User: The target is a bacterial peroxisomal trans-2-enoyl-CoA reductase, possibly just one domain of it: MGITKNAAAEYGPQGLRINSVGPGYIMTPLLTNSLGPDVLEMLRGKHPLGRLGQPTEVAHLVCFLLSEEASFITGGYYLIDGGYTTV

The starting minibinder, 63 residues long, is: SNPNASITVIVEDLRDERGRPFVRITTIKVRDGRVDIVIAPMPPENAGDVLRELLPELRRMLQ

Here is the predicted structure of the unmutated complex.
Amino acid sequence: MGITKNAAAEYGPQGLRINSVGPGYIMTPLLTNSLGPDVLEMLRGKHPLGRLGQPTEVAHLVCFLLSEEASFITGGYYLIDGGYTTV
Amino acid sequence: SNPNASITVIVEDLRDERGRPFVRITTIKVRDGRVDIVIAPMPPENAGDVLRELLPELRRMLQ
């Protein structure tokens, strides 16, 4: 996190944007095959949005941050975790 | 449209300070002298499906 911010500040004038993302629990076959339904339901309940994330949601954030629509975004850390870490 | 555009994806199997495994996916896009980097650390169980969704979108960005 601090490294991302420092690099963005130092190299921004040279055309570097650098950002970090922090995915939370993501619904994947590996996760669902590892957890029983009771554990999955408890895990969903720990998220304010009431669900786990999807792999597409992480991919879309990464691509947005790489796009020209994010041209003024650099040095940031972006949680994508359905609110898990607020509780 | 830019023959000098490139995207590089780096996937690393790492361990945190407590010895727990994680994967770090670093995507580097270079176009027209600009460099855009996204760093995405995640639990190993996420990485395969995230890459499956990510790689086709990255390919479209080059087209």

Where do they meet?

Reply: All structures and binding effects here are computed, not measured. The binder's third strand runs alongside a target strand, with Val35, Ile37 and Ile39 making backbone hydrogen bonds to target Gly15, Arg17, Asn19 and Val21. Binder Thr27, Lys29, Asp36 and Val38 gather around target Leu66. The binder's helix, from Glu45 to Met61, lies across target Ile26, Thr28 and Leu30 and along the target helix spanning Pro55 to Leu66.

User: Taking this as the current lead, is the mutant with Arg34Lys and Glu53Asp worse at binding?

Reply: Yes, it is predicted to be far worse, so the starting design stays. In the lead, binder Arg34 on the third strand only grazes target Gly15, while Glu53 on the helix rests against target Pro55 and Thr56. The mutant cannot be placed reliably on the target, so its contacts are unknown. The shorter aspartate may not reach the target helix, but neither mutation is tested alone.

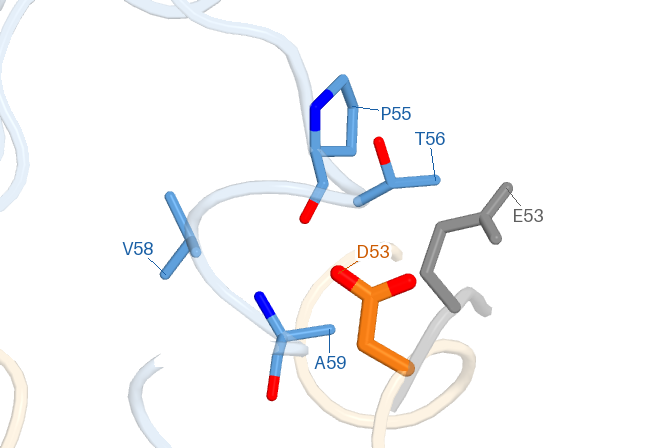
Glu53Asp is laid onto the earlier design's pose, with the old side chain gray, the new one orange, and target Pro55, Thr56, Val58 and Ala59 blue. Each close-up shows one of several predicted models, with close polar atoms joined by dashes; the text counts only contacts that most of the models share.

User: Does Asp36Leu weaken the interaction?

Reply: No, the predicted interaction tightens, and this mutant becomes the current lead. On the binder's third strand, Asp36 touches target Arg17 and Leu66 and forms a salt bridge with the arginine. Leucine gives up the bridge but keeps both neighbors. It plausibly suits Leu66 and the arginine's hydrocarbon stem better, and it also fits a strand more readily than aspartate.

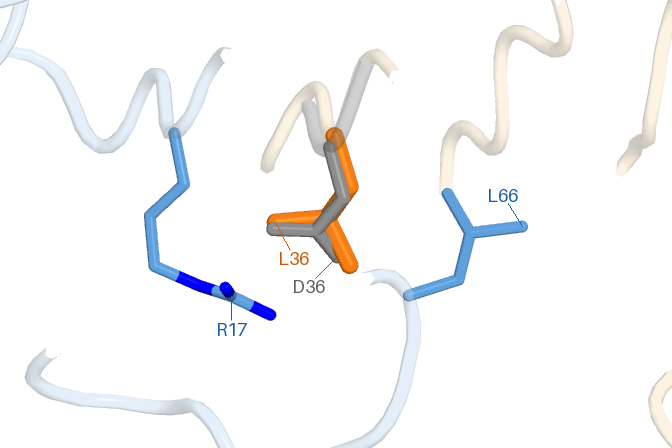
Asp36Leu is shown beside target Arg17 and Leu66.

User: In deciding what to keep, should I expect Asp49Ser with Met61Phe to bind worse than the current lead?

Reply: No, expect about the same, so the lead stands. On the binder's helix, Ser49 meets target Thr28 and Pro55 just as aspartate does. Binder Met61 touches target Cys63 and Leu66, whereas phenylalanine touches Leu66 and Ser67, shifting the contact without evident gain.

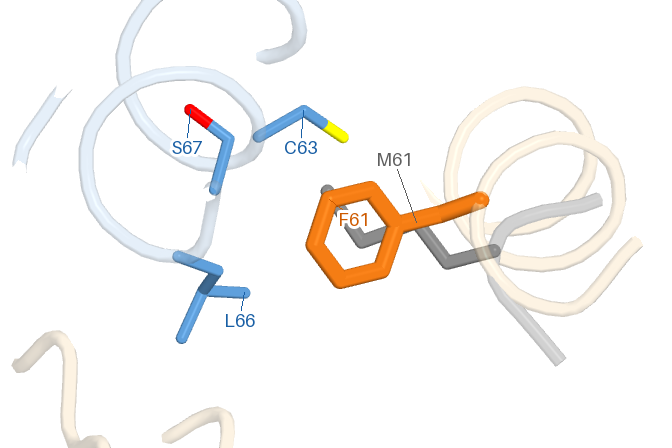
Met61Phe is shown with target Cys63, Leu66 and Ser67.

User: Does the mutant with Asn46Met and Glu57Arg hold on more tightly?

Reply: Seemingly yes, by prediction, and both helix mutations join the current lead. Binder Met46 loses asparagine's hydrogen bond to the backbone of target Gly24, but keeps target Ile26 and adds Pro23. Binder Arg57 retains glutamate's hydrogen bond to target His60 and its contact with Cys63, while also lying against His60 and bonding to Thr56. Elsewhere, binder Ile39 loses touch with target Ser20. The gain could come from methionine covering a nonpolar patch, from the change at 57, or both.

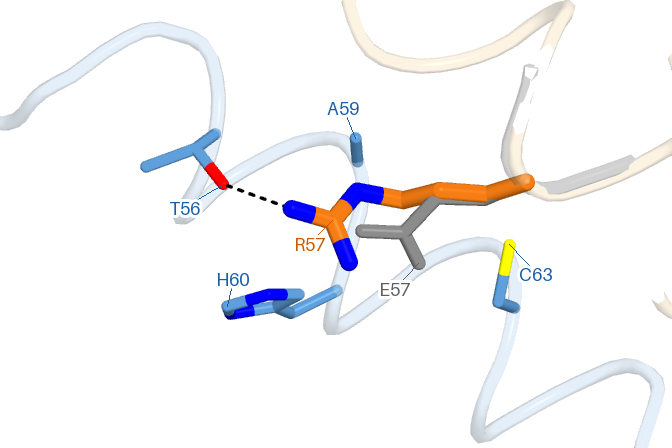
Glu57Arg is shown with target Thr56, Ala59, His60 and Cys63.

User: Would Leu36Val with Ile39Gly hurt how the binder sticks?

Reply: Yes, it's predicted to hurt, and neither is kept. Binder Val36 still touches target Arg17 and Leu66. Binder Gly39 preserves the backbone bonds to target Asn19 and Val21, but loses isoleucine's contact with Ile18. Glycine's flexibility and missing side chain probably loosen the paired strand, though valine may contribute.

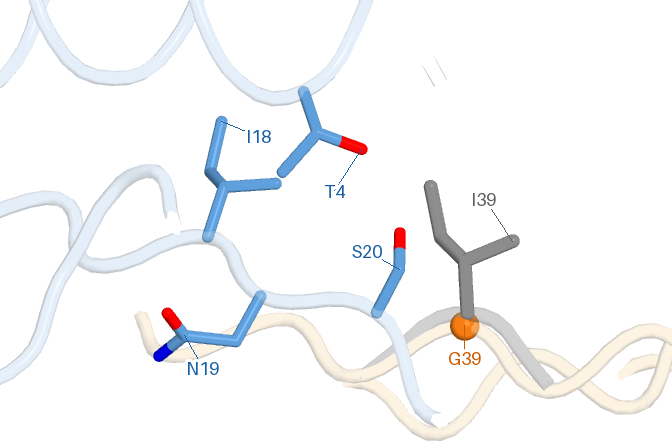
Ile39Gly is shown with target Thr4, Ile18, Asn19 and Ser20.

User: Is the mutant with Thr27Met and Leu36Tyr worse at binding than the current lead?

Reply: No, it is computed to be equivalent, so the lead is unchanged. On the binder's second strand, Met27 adds target Val62 to threonine's contact with Leu66. Binder Tyr36 keeps target Arg17 and Leu66 and reaches Glu68, forming a hydrogen bond there. Binder Arg57 meanwhile loses its bond to target Thr56. More contacts need not mean better predicted binding.

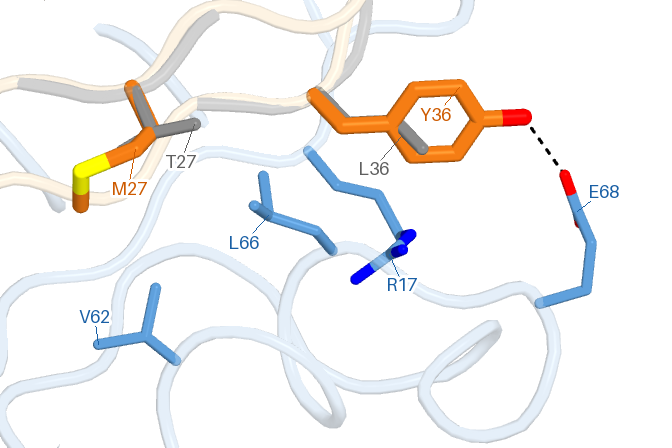
Leu36Tyr and Thr27Met are shown with target Arg17, Val62, Leu66 and Glu68.

User: Does Glu45Gln weaken the interaction?

Reply: No, the modelled interaction is essentially unaffected, and Glu45 stays. Either residue on the binder's helix leans on target Leu30, which suggests that the charge matters little here.

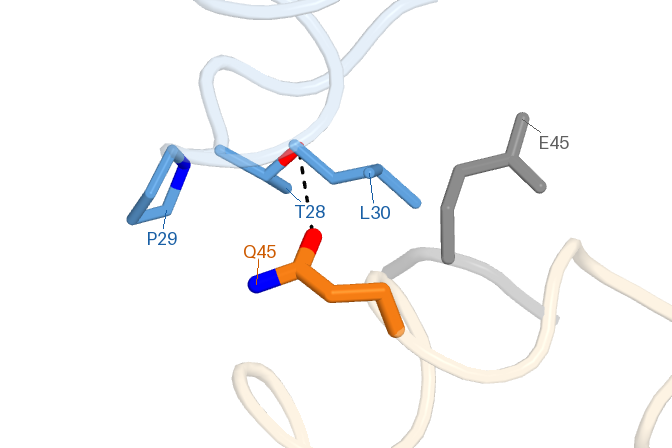
Glu45Gln is shown near target Thr28, Pro29 and Leu30.

User: For choosing between designs, should Arg57Trp bind worse than the current lead?

Reply: No, its predicted binding is about the same, and Arg57 remains. Tryptophan lies against target His60 and Cys63 without arginine's hydrogen bonds to Thr56 and His60, and binder Met46 slips off target Pro23. Arginine's charge and bonds thus seem replaceable by a broad ring covering the same surface.

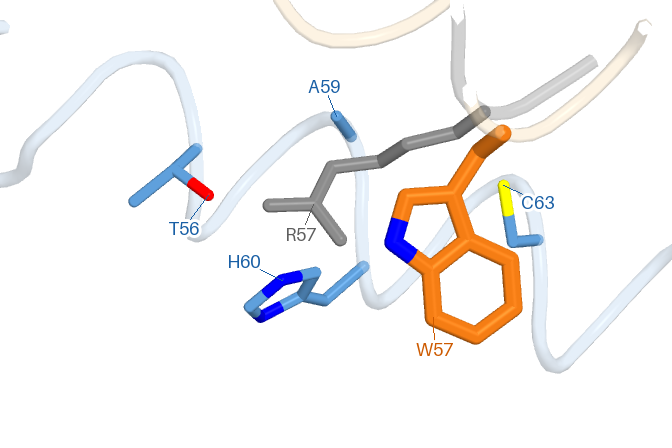
Arg57Trp is shown with target Thr56, Ala59, His60 and Cys63.

User: Does the mutant with Thr27Val and Ala40Val grip the target more tightly?

Reply: Seemingly yes, its computed grip is tighter, and it becomes the current lead. On the binder's third strand, Ala40 hardly reaches target Val21, whereas valine settles against both Val21 and Pro23. Binder Val27 keeps the contact with target Leu66, with a methyl in place of threonine's hydroxyl. Binder Glu45 gains a backbone hydrogen bond to target Thr28, while Met46 loses target Pro23 and Arg57 its bond to target Thr56. Both valines favor strands and face nonpolar surface, so either or both could explain the gain.

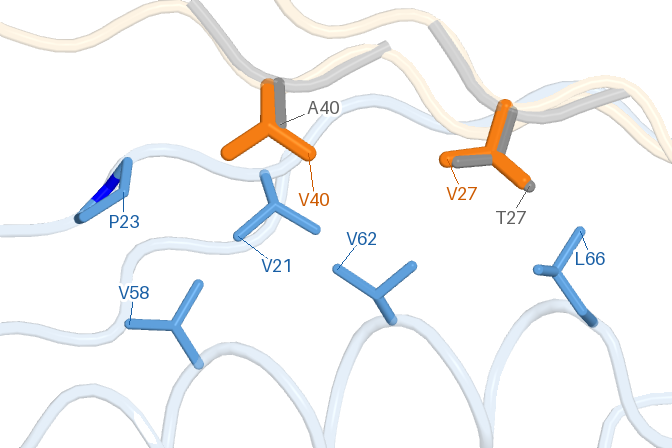
Ala40Val and Thr27Val are shown with target Val21, Pro23, Val58, Val62 and Leu66.

User: Would Arg57Met with Met61Gln hurt how it sticks?

Reply: No, likely no real effect on predicted binding, and the lead holds. Binder Met57 loses the hydrogen bond to target His60, but still touches His60 and Cys63 and adds Ala59. Binder Gln61 trades methionine's contacts with target Cys63, Leu66 and Ser67 for a hydrogen bond to the Cys63 backbone. These exchanges may be minor, or may cancel.

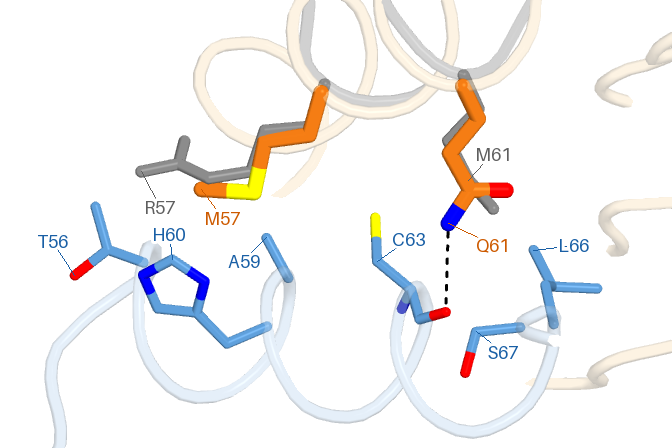
Arg57Met and Met61Gln are shown with target Ala59, His60, Cys63, Leu66 and Ser67.

User: Is the Ile39Val mutant worse at binding?

Reply: No, it is predicted to be equivalent, so Ile39 stays. Both residues make the backbone bonds to target Asn19 and Val21, and valine's backbone adds one to Ser20. Both are beta-branched, which fits the idea that this position mainly needs to hold a strand shape.

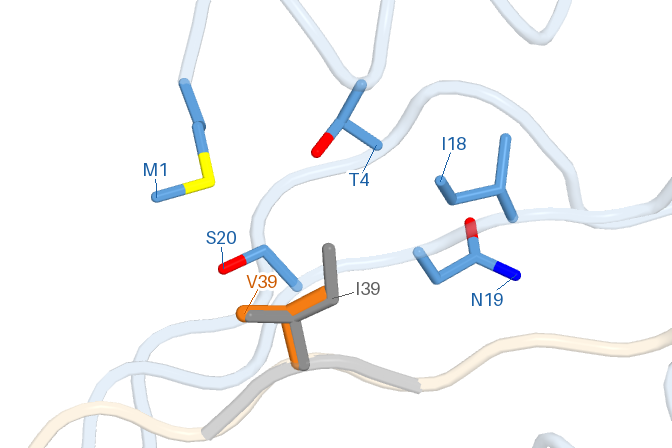
Ile39Val is shown with target Met1, Thr4, Ile18, Asn19 and Ser20.

User: Do Glu53Thr and Met61Trp together weaken the interaction?

Reply: Yes, they weaken the predicted interaction and are left out. Binder Thr53 still meets target Pro55 and Thr56, and Trp61 still meets target Cys63, Leu66 and Ser67, but binder Val50 loses target Val58. Threonine, a poor helix former, or the bulky tryptophan might shift the binder's helix. The contacts do not say which.

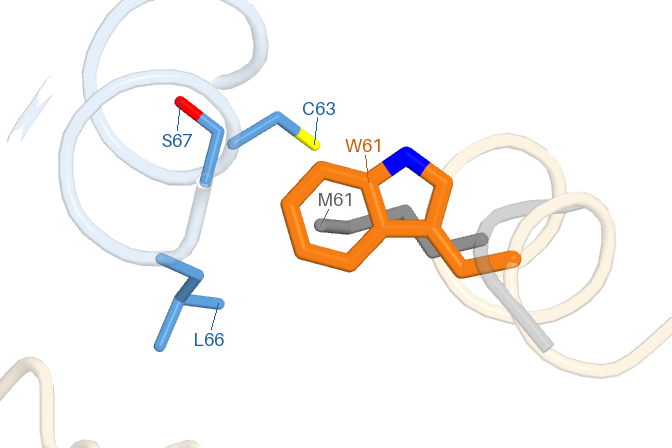
Met61Trp is shown beside target Cys63, Leu66 and Ser67.

User: As I weigh what to keep, should Pro41Leu bind worse than the current lead?

Reply: No, it is expected to bind about the same, and Pro41 is retained. This proline on the binder's third strand only brushes target Val21 and Pro23. Leucine instead meets target Met1, as binder Ile39 now does too. A chain end is often mobile, so touching it may be worth little.

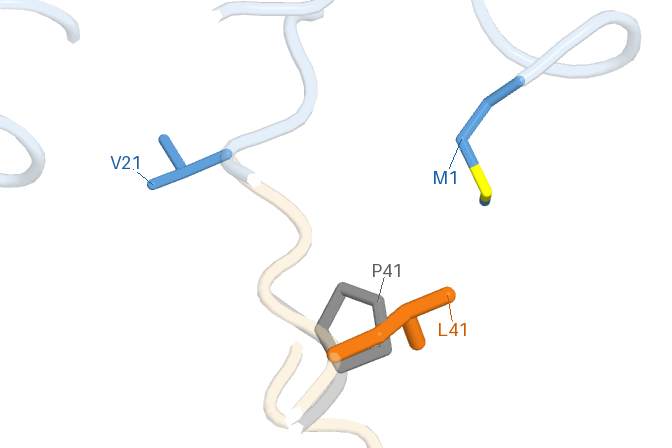
Pro41Leu is shown with target Met1 and Val21.

User: Does the mutant with Glu45Gln and Met46Ile hold on more tightly?

Reply: Seemingly not; its modelled grip stays similar, so neither is adopted. Binder Gln45 keeps target Leu30 but loses the backbone bond to Thr28. Binder Ile46 covers target Ile26 and Thr28, as methionine does, and adds Pro23. Either nonpolar side chain appears to suit this patch.

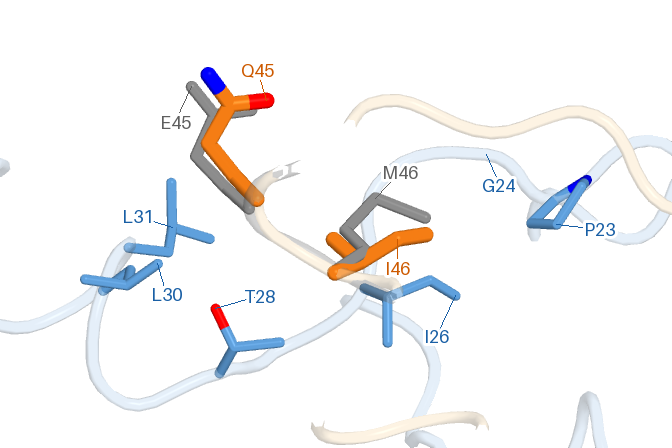
Met46Ile and Glu45Gln are shown with target Pro23, Ile26, Thr28 and Leu30.

User: Would Arg31Glu with Leu36Thr hurt how it sticks?

Reply: No, no real effect is predicted, and the lead stays. On the binder's second strand, Arg31 has no steady partner, while glutamate sits near the like charge of target Glu68. Binder Thr36 keeps target Arg17 and Leu66. Since threonine is tolerated in this pair, the earlier gain at 36 may owe more to removing aspartate than to leucine itself.

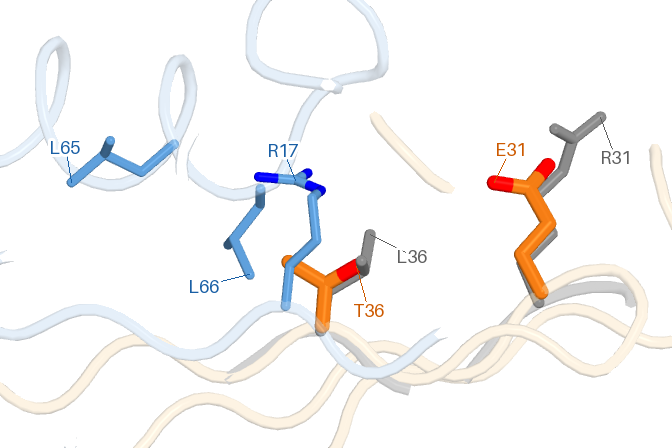
Leu36Thr and Arg31Glu are shown with target Arg17, Leu65 and Leu66.

User: Is the mutant with Leu36Pro and Ile39Pro worse at binding than the current lead?

Reply: Yes, it is predicted to be far worse and is set aside. In the lead, binder Leu36 touches target Arg17 and Leu66, and Ile39 bonds to the backbone of target Asn19 and Val21. No dependable bound arrangement emerges for the mutant. Proline lacks an amide hydrogen and bends strands, so the pair probably disrupts the strand pairing.

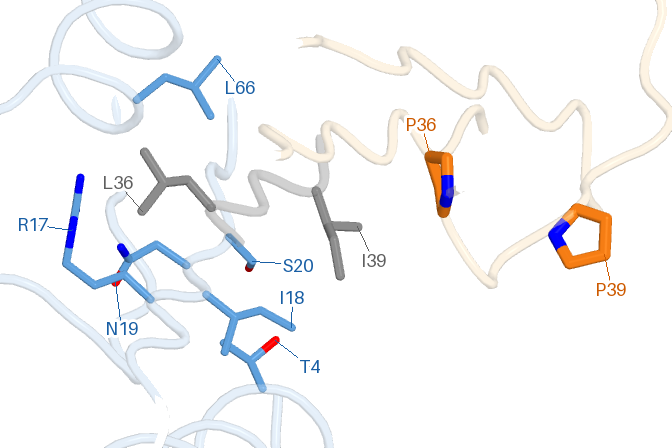
Ile39Pro and Leu36Pro are laid onto the earlier design's pose near target Arg17, Ile18, Asn19, Ser20 and Leu66.

User: Which design is best overall?

Reply: The one carrying Thr27Val, Asp36Leu, Ala40Val, Asn46Met and Glu57Arg. Its predicted binding is far better than the starting design's, and its interface is modelled with confidence. Its sequence is: SNPNASITVIVEDLRDERGRPFVRITVIKVRDGRVLIVIVPMPPEMAGDVLRELLPRLRRMLQ

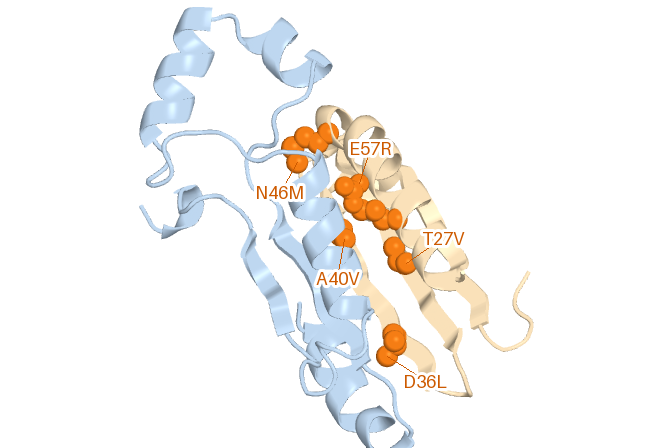
The final complex shows the target in pale blue and the binder in pale orange, with side chains that differ from the start as orange spheres.

User: What does this target want from a binder?

Reply: The predictions favor an intact third strand, with binder Val35, Ile37 and Ile39 paired to the backbone of target Arg17, Asn19 and Val21. Isoleucine and valine both serve at 39. Around that strand they favor nonpolar side chains: binder Val27 and Leu36 against target Leu66, Val38 against target Val62, Leu65 and Leu66, and Val40 against target Val21 and Pro23. Tyrosine and threonine also appear acceptable at 36.

On the binder's helix, they favor methionine or isoleucine at 46 over target Ile26, and keeping Val50, Glu53 and Leu54 along the target helix. Position 57 accepts arginine, tryptophan or methionine against target His60 and Cys63, while 45 and 49 seem not to need their charges. The gains at 27 and 40, and at 46 and 57, are established only as pairs.

They disfavor aspartate at 36, despite its salt bridge. Judging from paired mutations, they also argue against proline in the pairing strand, glycine at 39 and shorter side chains at 53, with lysine at 34, valine at 36 and tryptophan at 61 sharing the suspicion.